Fitting a nanobody to an AsnC/Lrp ligand-binding domain

How can a binder cover an exposed aromatic ring when acidic and basic side chains surround it? That is the problem posed by a helix and its neighboring strand in an AsnC/Lrp transcription regulator ligand-binding domain protein from Candidatus Bathyarchaeota. None of these nanobodies has been made or assayed; all structures and outcomes are computed.

Target: MEQALILGKISHRVPKDIINKFRKIRGVSEANLIFGPYDFYATIQTETKERMGDIAFQIRSIEGVLDSLTCYVVSFSDIRPEATGSGIE

Starting nanobody: QVQLVESGGGSVQAGGSLRLSCAASGTLSGMSAVGWFRQAPGKEREGVAALFLSSGSTYYADSVKGRFTVSLDNAKNTVYLQMNSLKPEDTALYYCAALGKEPLFGSPYRDKFYWGQGTQVTVSA

The two are predicted to dock like this:
Amino acid sequence: MEQALILGKISHRVPKDIINKFRKIRGVSEANLIFGPYDFYATIQTETKERMGDIAFQIRSIEGVLDSLTCYVVSFSDIRPEATGSGIE
Amino acid sequence: QVQLVESGGGSVQAGGSLRLSCAASGTLSGMSAVGWFRQAPGKEREGVAALFLSSGSTYYADSVKGRFTVSLDNAKNTVYLQMNSLKPEDTALYYCAALGKEPLFGSPYRDKFYWGQGTQVTVSA
């Protein structure tokens, strides 16, 4: 199971219900508006990394989405050569 | 780096057809998706159709499903949009777009889109 976080900007000209459009995309597990340097987040859970690119494209395709970036979720086992027993350092 | 150049836009009566072409001057091998966006007067830009290059699957906006078809000719490095049963609501500036692959780990990666200049499609009632 592959996971990612998408952060994005939306135009002030679109309705607040744009979040419902994100939630209808298969593989989007959660989405909400936020205050900060970005206007929304969407959490992604999919079978493959290739599907994450598809979802990013679909989110960007929604009218009023101005920009996005995709942050892939990683685990410590993905970063370390060994999932356990490497605690020497 | 890729440059995208659209062609095939024009004026047509409702019910007509047009085929848009997007010639890429560079490799598409570094792209995860290619497709089409449009911007109608007074509206924000929206995605119309896309081809996802790793999976081979397609995406279509609900408003164009069954009427529009996206395709890629790898030999010509050209993306097409076949538009059938055109409606006045399809009037817009149509952009070719490609989504680049991003590096792994360590920073939020901006989803890198490459855009063409756009080609105008006008559908009269």

Numbering is sequential along each chain, not by an antibody scheme. Residues belong to the binder unless marked as the target's. At the start, A33, F37, A50, F52, L99 and F113 surround target F57. Each design is compared with the best so far, the incumbent.

1. What do P108V and R110I do together in CDR3? The design ranks lower. P108 has no lasting contact, and R110 only brushes target S68 and L69. The variant finds no reliable pose, and neither swap can be singled out.

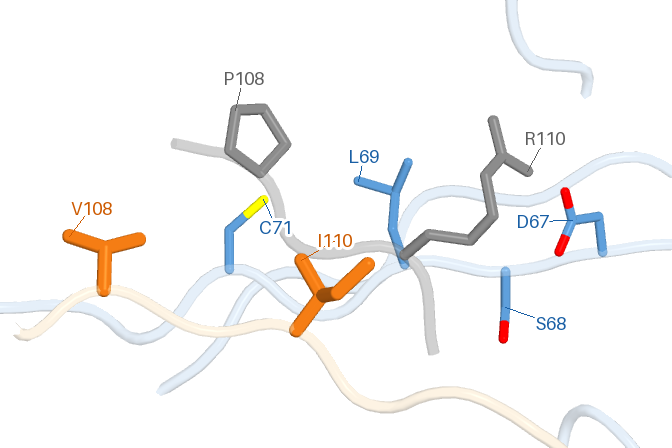
P108V and R110I overlaid on the earlier pose near target D67, S68, L69 and C71, with old side chains gray, new ones orange and target residues blue. In every panel, a dashed line is a polar contact in that particular model; the description keeps to bonds found in a majority of the models.

2. How does M31F in CDR1 fare? Predicted binding is improved, and this becomes the incumbent. Neither methionine nor phenylalanine touches the target consistently, so contacts do not explain the gain.

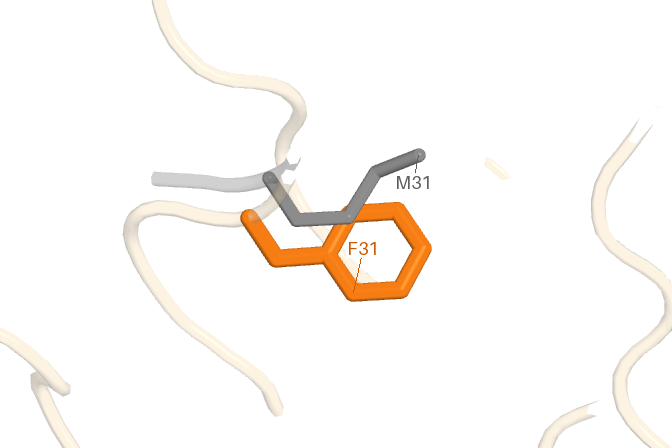
M31F, with no target residue close enough to draw.

3. What follows from S107G in CDR3? Predicted binding is essentially unchanged. Neither residue holds a contact here, and the incumbent keeps its serine.

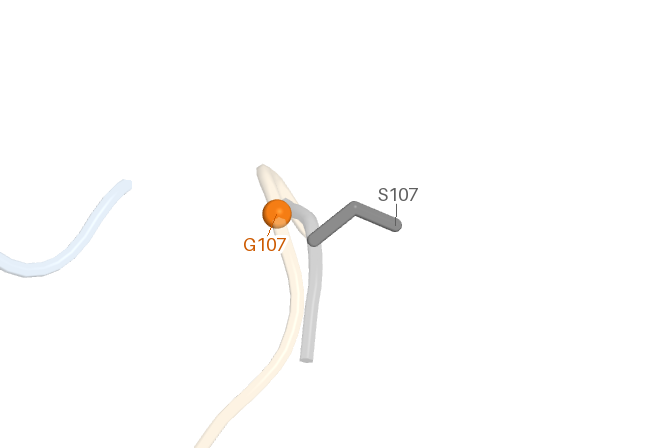
S107G, with no target residue within drawing range.

4. What about R110N in CDR3? It ranks far lower, with no dependable pose. In the incumbent, R110 forms a salt bridge with target D67. Asparagine, like the earlier isoleucine, lacks arginine's reach and charge, which may explain both setbacks.

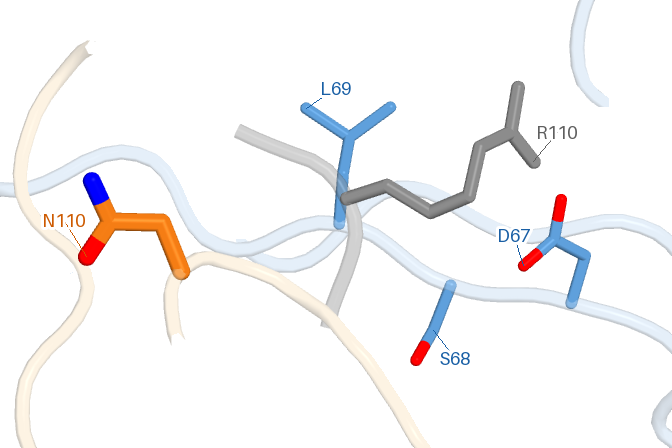
R110N overlaid on the earlier pose near target D67, S68 and L69.

5. What does D111S do in CDR3? The design comes out far behind in the prediction. D111 pairs its backbone with target S68, hydrogen-bonds to target S68 and T70, and rests against target L69. The variant has no settled pose; serine may be too short to maintain that network.

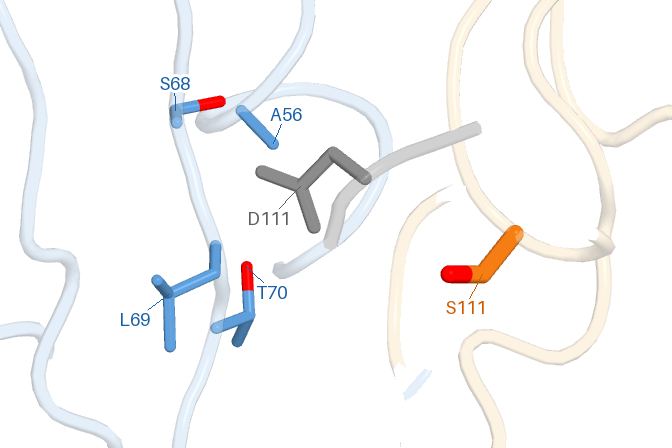
D111S overlaid on the earlier pose near target A56, S68, L69 and T70.

6. How does F113Y in CDR3 compare? It ranks about level, and the incumbent stays. Both rings lie against target F57 and R60, so the added hydroxyl brings no evident benefit.

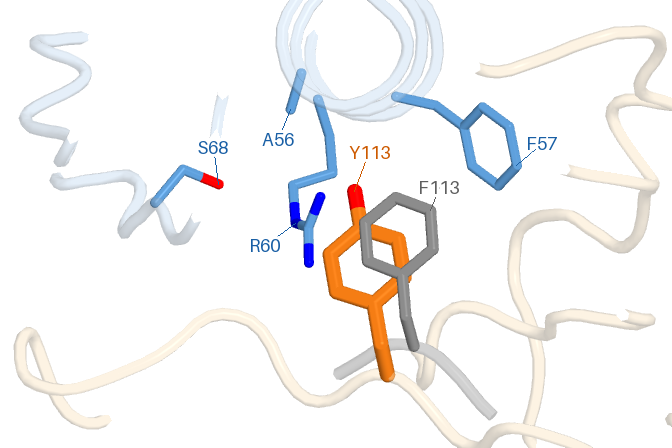
F113Y beside target A56, F57, R60 and S68.

7. What happens with S32K and A33K in CDR1, plus L99I in CDR3? Predicted binding is sharply reduced, and no convincing pose emerges. In the incumbent, S32 grazes target G53 and D54, A33 meets target F57, and L99 covers target G53 and F57. A long, charged lysine could crowd that aromatic ring, but the three swaps are not separated.

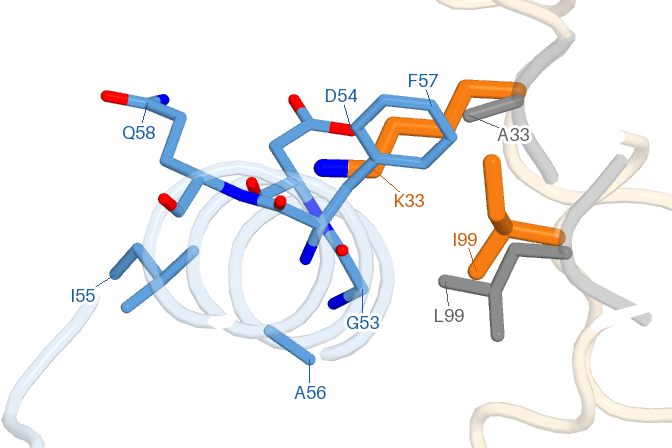
A33K and L99I overlaid on the earlier pose near target G53, D54, A56 and F57.

8. Where do L99T and P103L leave CDR3? The design ranks higher and takes over as incumbent. The smaller T99 keeps target F57 but loses target G53. L103 makes a backbone hydrogen bond to target Y72, where proline had no steady contact. Binder S55 and S57 gain hydrogen bonds to target D54, and L104 reaches target E50, while Y109 loses its backbone pairing with target T70. Removing proline may let the loop resettle, though either swap could contribute.

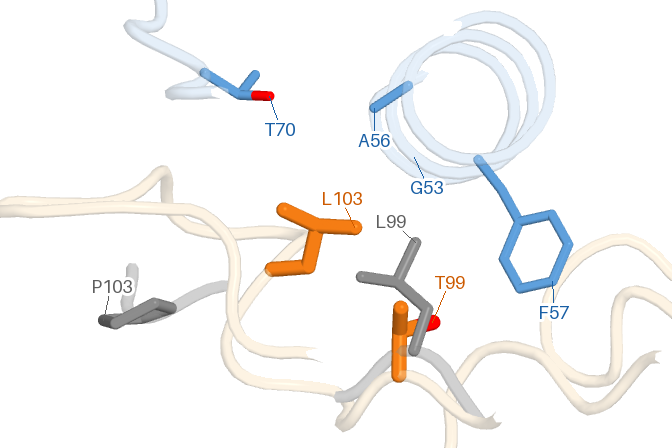
L99T and P103L near target G53, A56, F57 and T70.

9. What comes of S55D in CDR2 with T99L in CDR3? The pair comes out ahead in the prediction and is carried forward. D55 trades serine's hydrogen bond to target D54 for a salt bridge with target R51, despite sitting near the like charge of target D54. Leucine again covers target G53 as well as F57, and L103 now meets target M52 and T70. Charge pairing and fuller packing could both help.

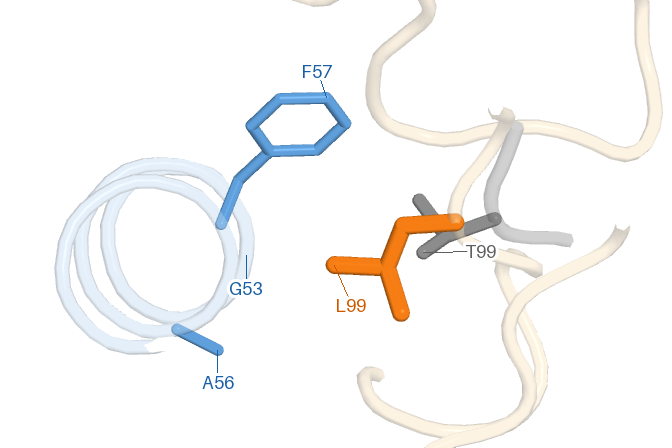
T99L beside target G53, A56 and F57.

10. How do Y59Q in CDR2 and L99M in CDR3 perform? They rank much lower, leaving no trustworthy pose. In the incumbent, Y59 lies against target Q58 and S61, and L99 against target G53 and F57. Both replacements are more flexible and may fit the helix less snugly, but their effects cannot be separated.

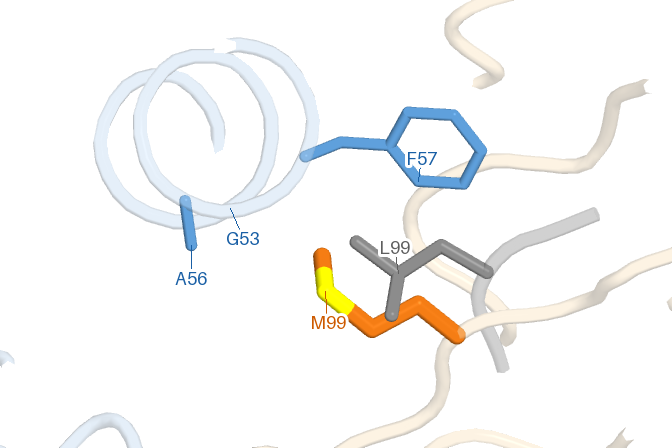
L99M near target G53, A56 and F57.

11. What does F113Y do in the current incumbent? This time predicted binding is greatly reduced. Tyrosine still contacts target F57 and R60, but D55 loses its salt bridge with target R51 and L103 leaves target M52. The hydroxyl's effect seems to depend on the rest of the binder; local contacts do not reveal why.

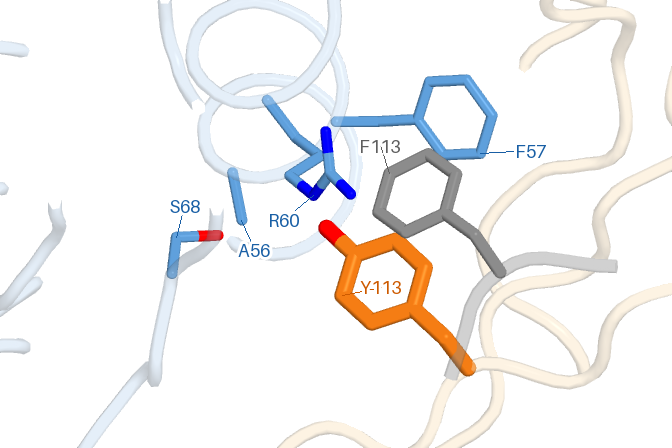
F113Y beside target A56, F57, R60 and S68.

12. And P108V on its own? It ranks higher, giving a new incumbent. Valine settles against target L69 and C71, nonpolar partners with which proline had no steady contact. S107 gains backbone pairing with target Y72, K101 hydrogen-bonds to the same residue, and K43 meets target E63, although S54 and L103 lose packing. A better fit along the strand is the likely reason. This also casts suspicion on R110I in the first design, though the background has changed.

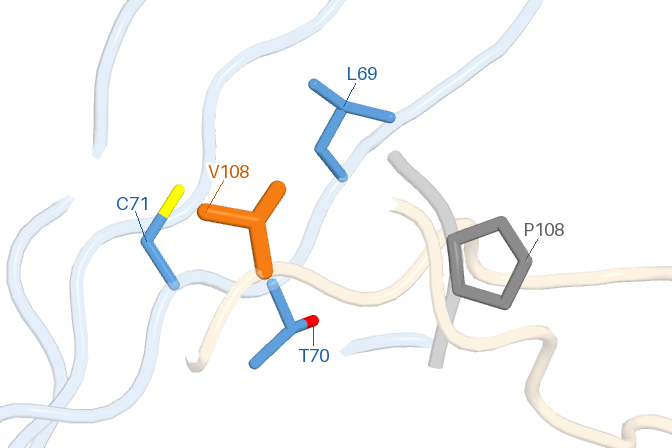
P108V near target L69, T70 and C71, with the old binder laid onto the new pose.

13. What do E102H and V108W bring to CDR3? Predicted binding is reduced. H102 touches target T70 and Y72 and hydrogen-bonds to the latter, where glutamate had no lasting partner. W108 keeps valine's partners, target L69 and C71. However, K101 and S107 lose hydrogen bonds to target Y72, so the new rings may displace useful contacts.

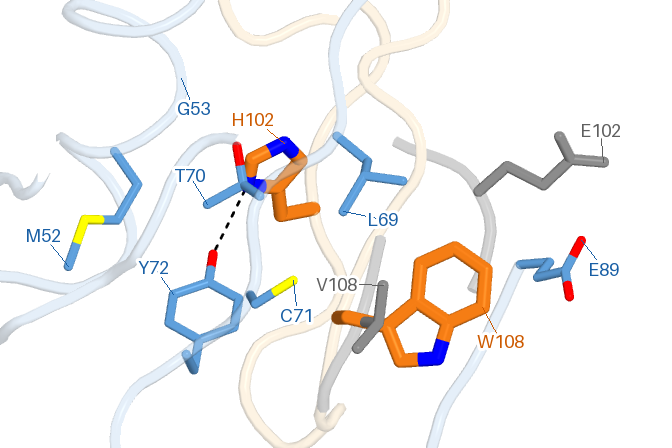
E102H and V108W near target L69, T70, C71 and Y72.

14. What results from G35Q in CDR1, F52Y in CDR2 and K101E in CDR3? The design falls far behind in the prediction, and its pose shifts. Q35 packs against target F57, which glycine only skims, and hydrogen-bonds to target S61. E101 exchanges lysine's hydrogen bond to target Y72 for a salt bridge with target R60. But Y52 gives up phenylalanine's packing on target D54, F57 and Q58, and both A33 and F37 lose target F57. The new polar contacts apparently cannot offset the disrupted cluster.

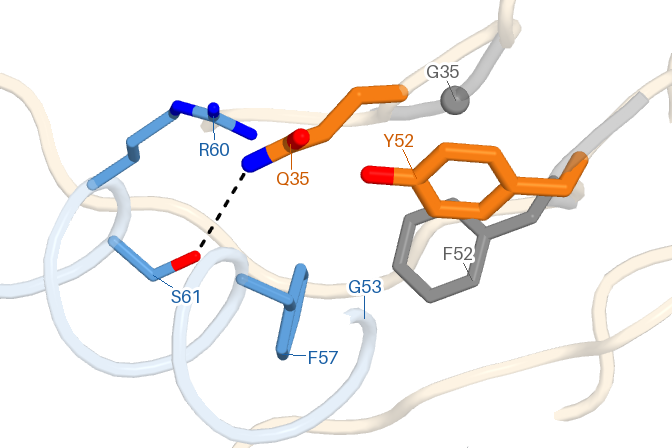
G35Q and F52Y near target G53, F57, R60 and S61, with the old binder laid onto the new pose.

15. How do F52P in CDR2 and D111E in CDR3 turn out? Predicted binding drops steeply, and the pose becomes uncertain. Proline removes the ring that covers target D54, F57 and Q58. Glutamate keeps its charge but may be too long for aspartate's hydrogen bonds to target S68 and T70. Either could be responsible.

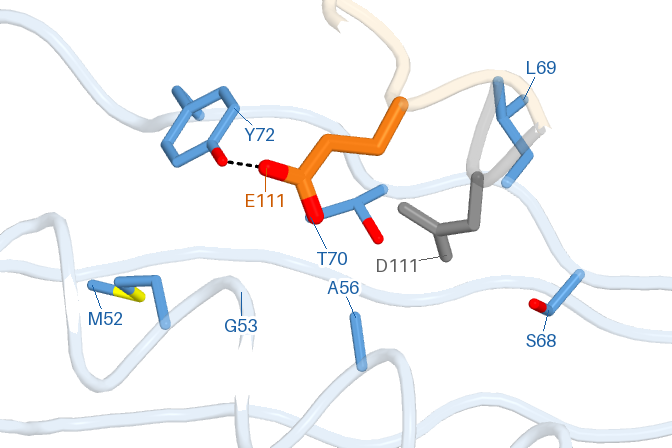
D111E near target A56, S68, L69 and T70.

16. What is the effect of L103P, S107G and D111N in CDR3? The design ranks higher and becomes the incumbent. Position 103 has no steady contact before or after, and G107 retains backbone pairing with target Y72. N111 preserves aspartate's hydrogen bonds to target S68 and T70, suggesting that shape matters more than charge here. L104, Y109 and W115 gain packing on target L69, T70 and R60, respectively, while K101 loses its bond to target Y72 and R110 its salt bridge with target D67. No single swap can take the credit.

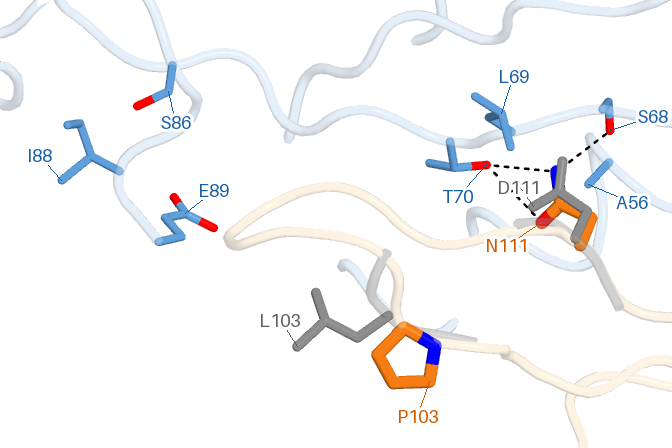
L103P and D111N near target A56, S68, L69 and T70.

That design is the best overall and ranks far above the start, with a confidently predicted interface. It carries M31F, S55D, S107G, P108V and D111N.

Final nanobody: QVQLVESGGGSVQAGGSLRLSCAASGTLSGFSAVGWFRQAPGKEREGVAALFLSDGSTYYADSVKGRFTVSLDNAKNTVYLQMNSLKPEDTALYYCAALGKEPLFGGVYRNKFYWGQGTQVTVSA

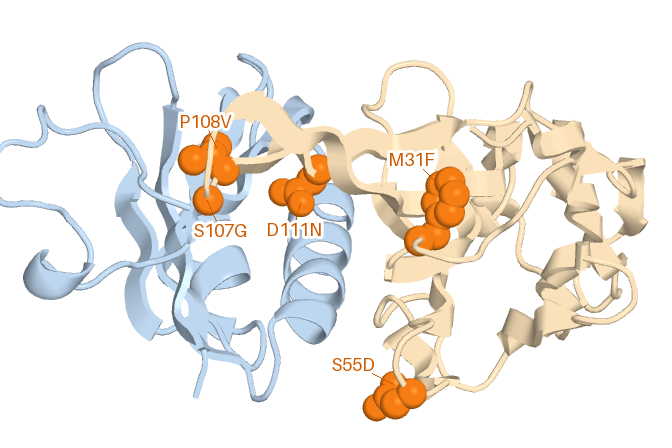
The final complex, with the target pale blue, the binder pale orange and side chains that differ from the start as orange spheres.

What does this target want from a binder? On the helix, the predictions favor a nonpolar enclosure for target F57: small A33 and A50, aromatic F37, F52 and F113, and L99. Y59 lies alongside, and acidic D55 complements target R51. On the strand, they favor backbone pairing from G107, Y109 and N111 to target Y72, T70 and S68, with a compact hydrophobic residue at 108 and asparagine or aspartate at 111. Arginine is worth keeping at 110, even though it ends up packing on target L69 without its salt bridge, and F31 helps for reasons the contacts leave open.

The predictions argue against serine at 111, asparagine at 110 and tyrosine at 113. More tentatively, since these swaps come in groups, they discourage lysines beside target F57, replacing F52 or Y59, glutamate at 111 and extra bulk at 108.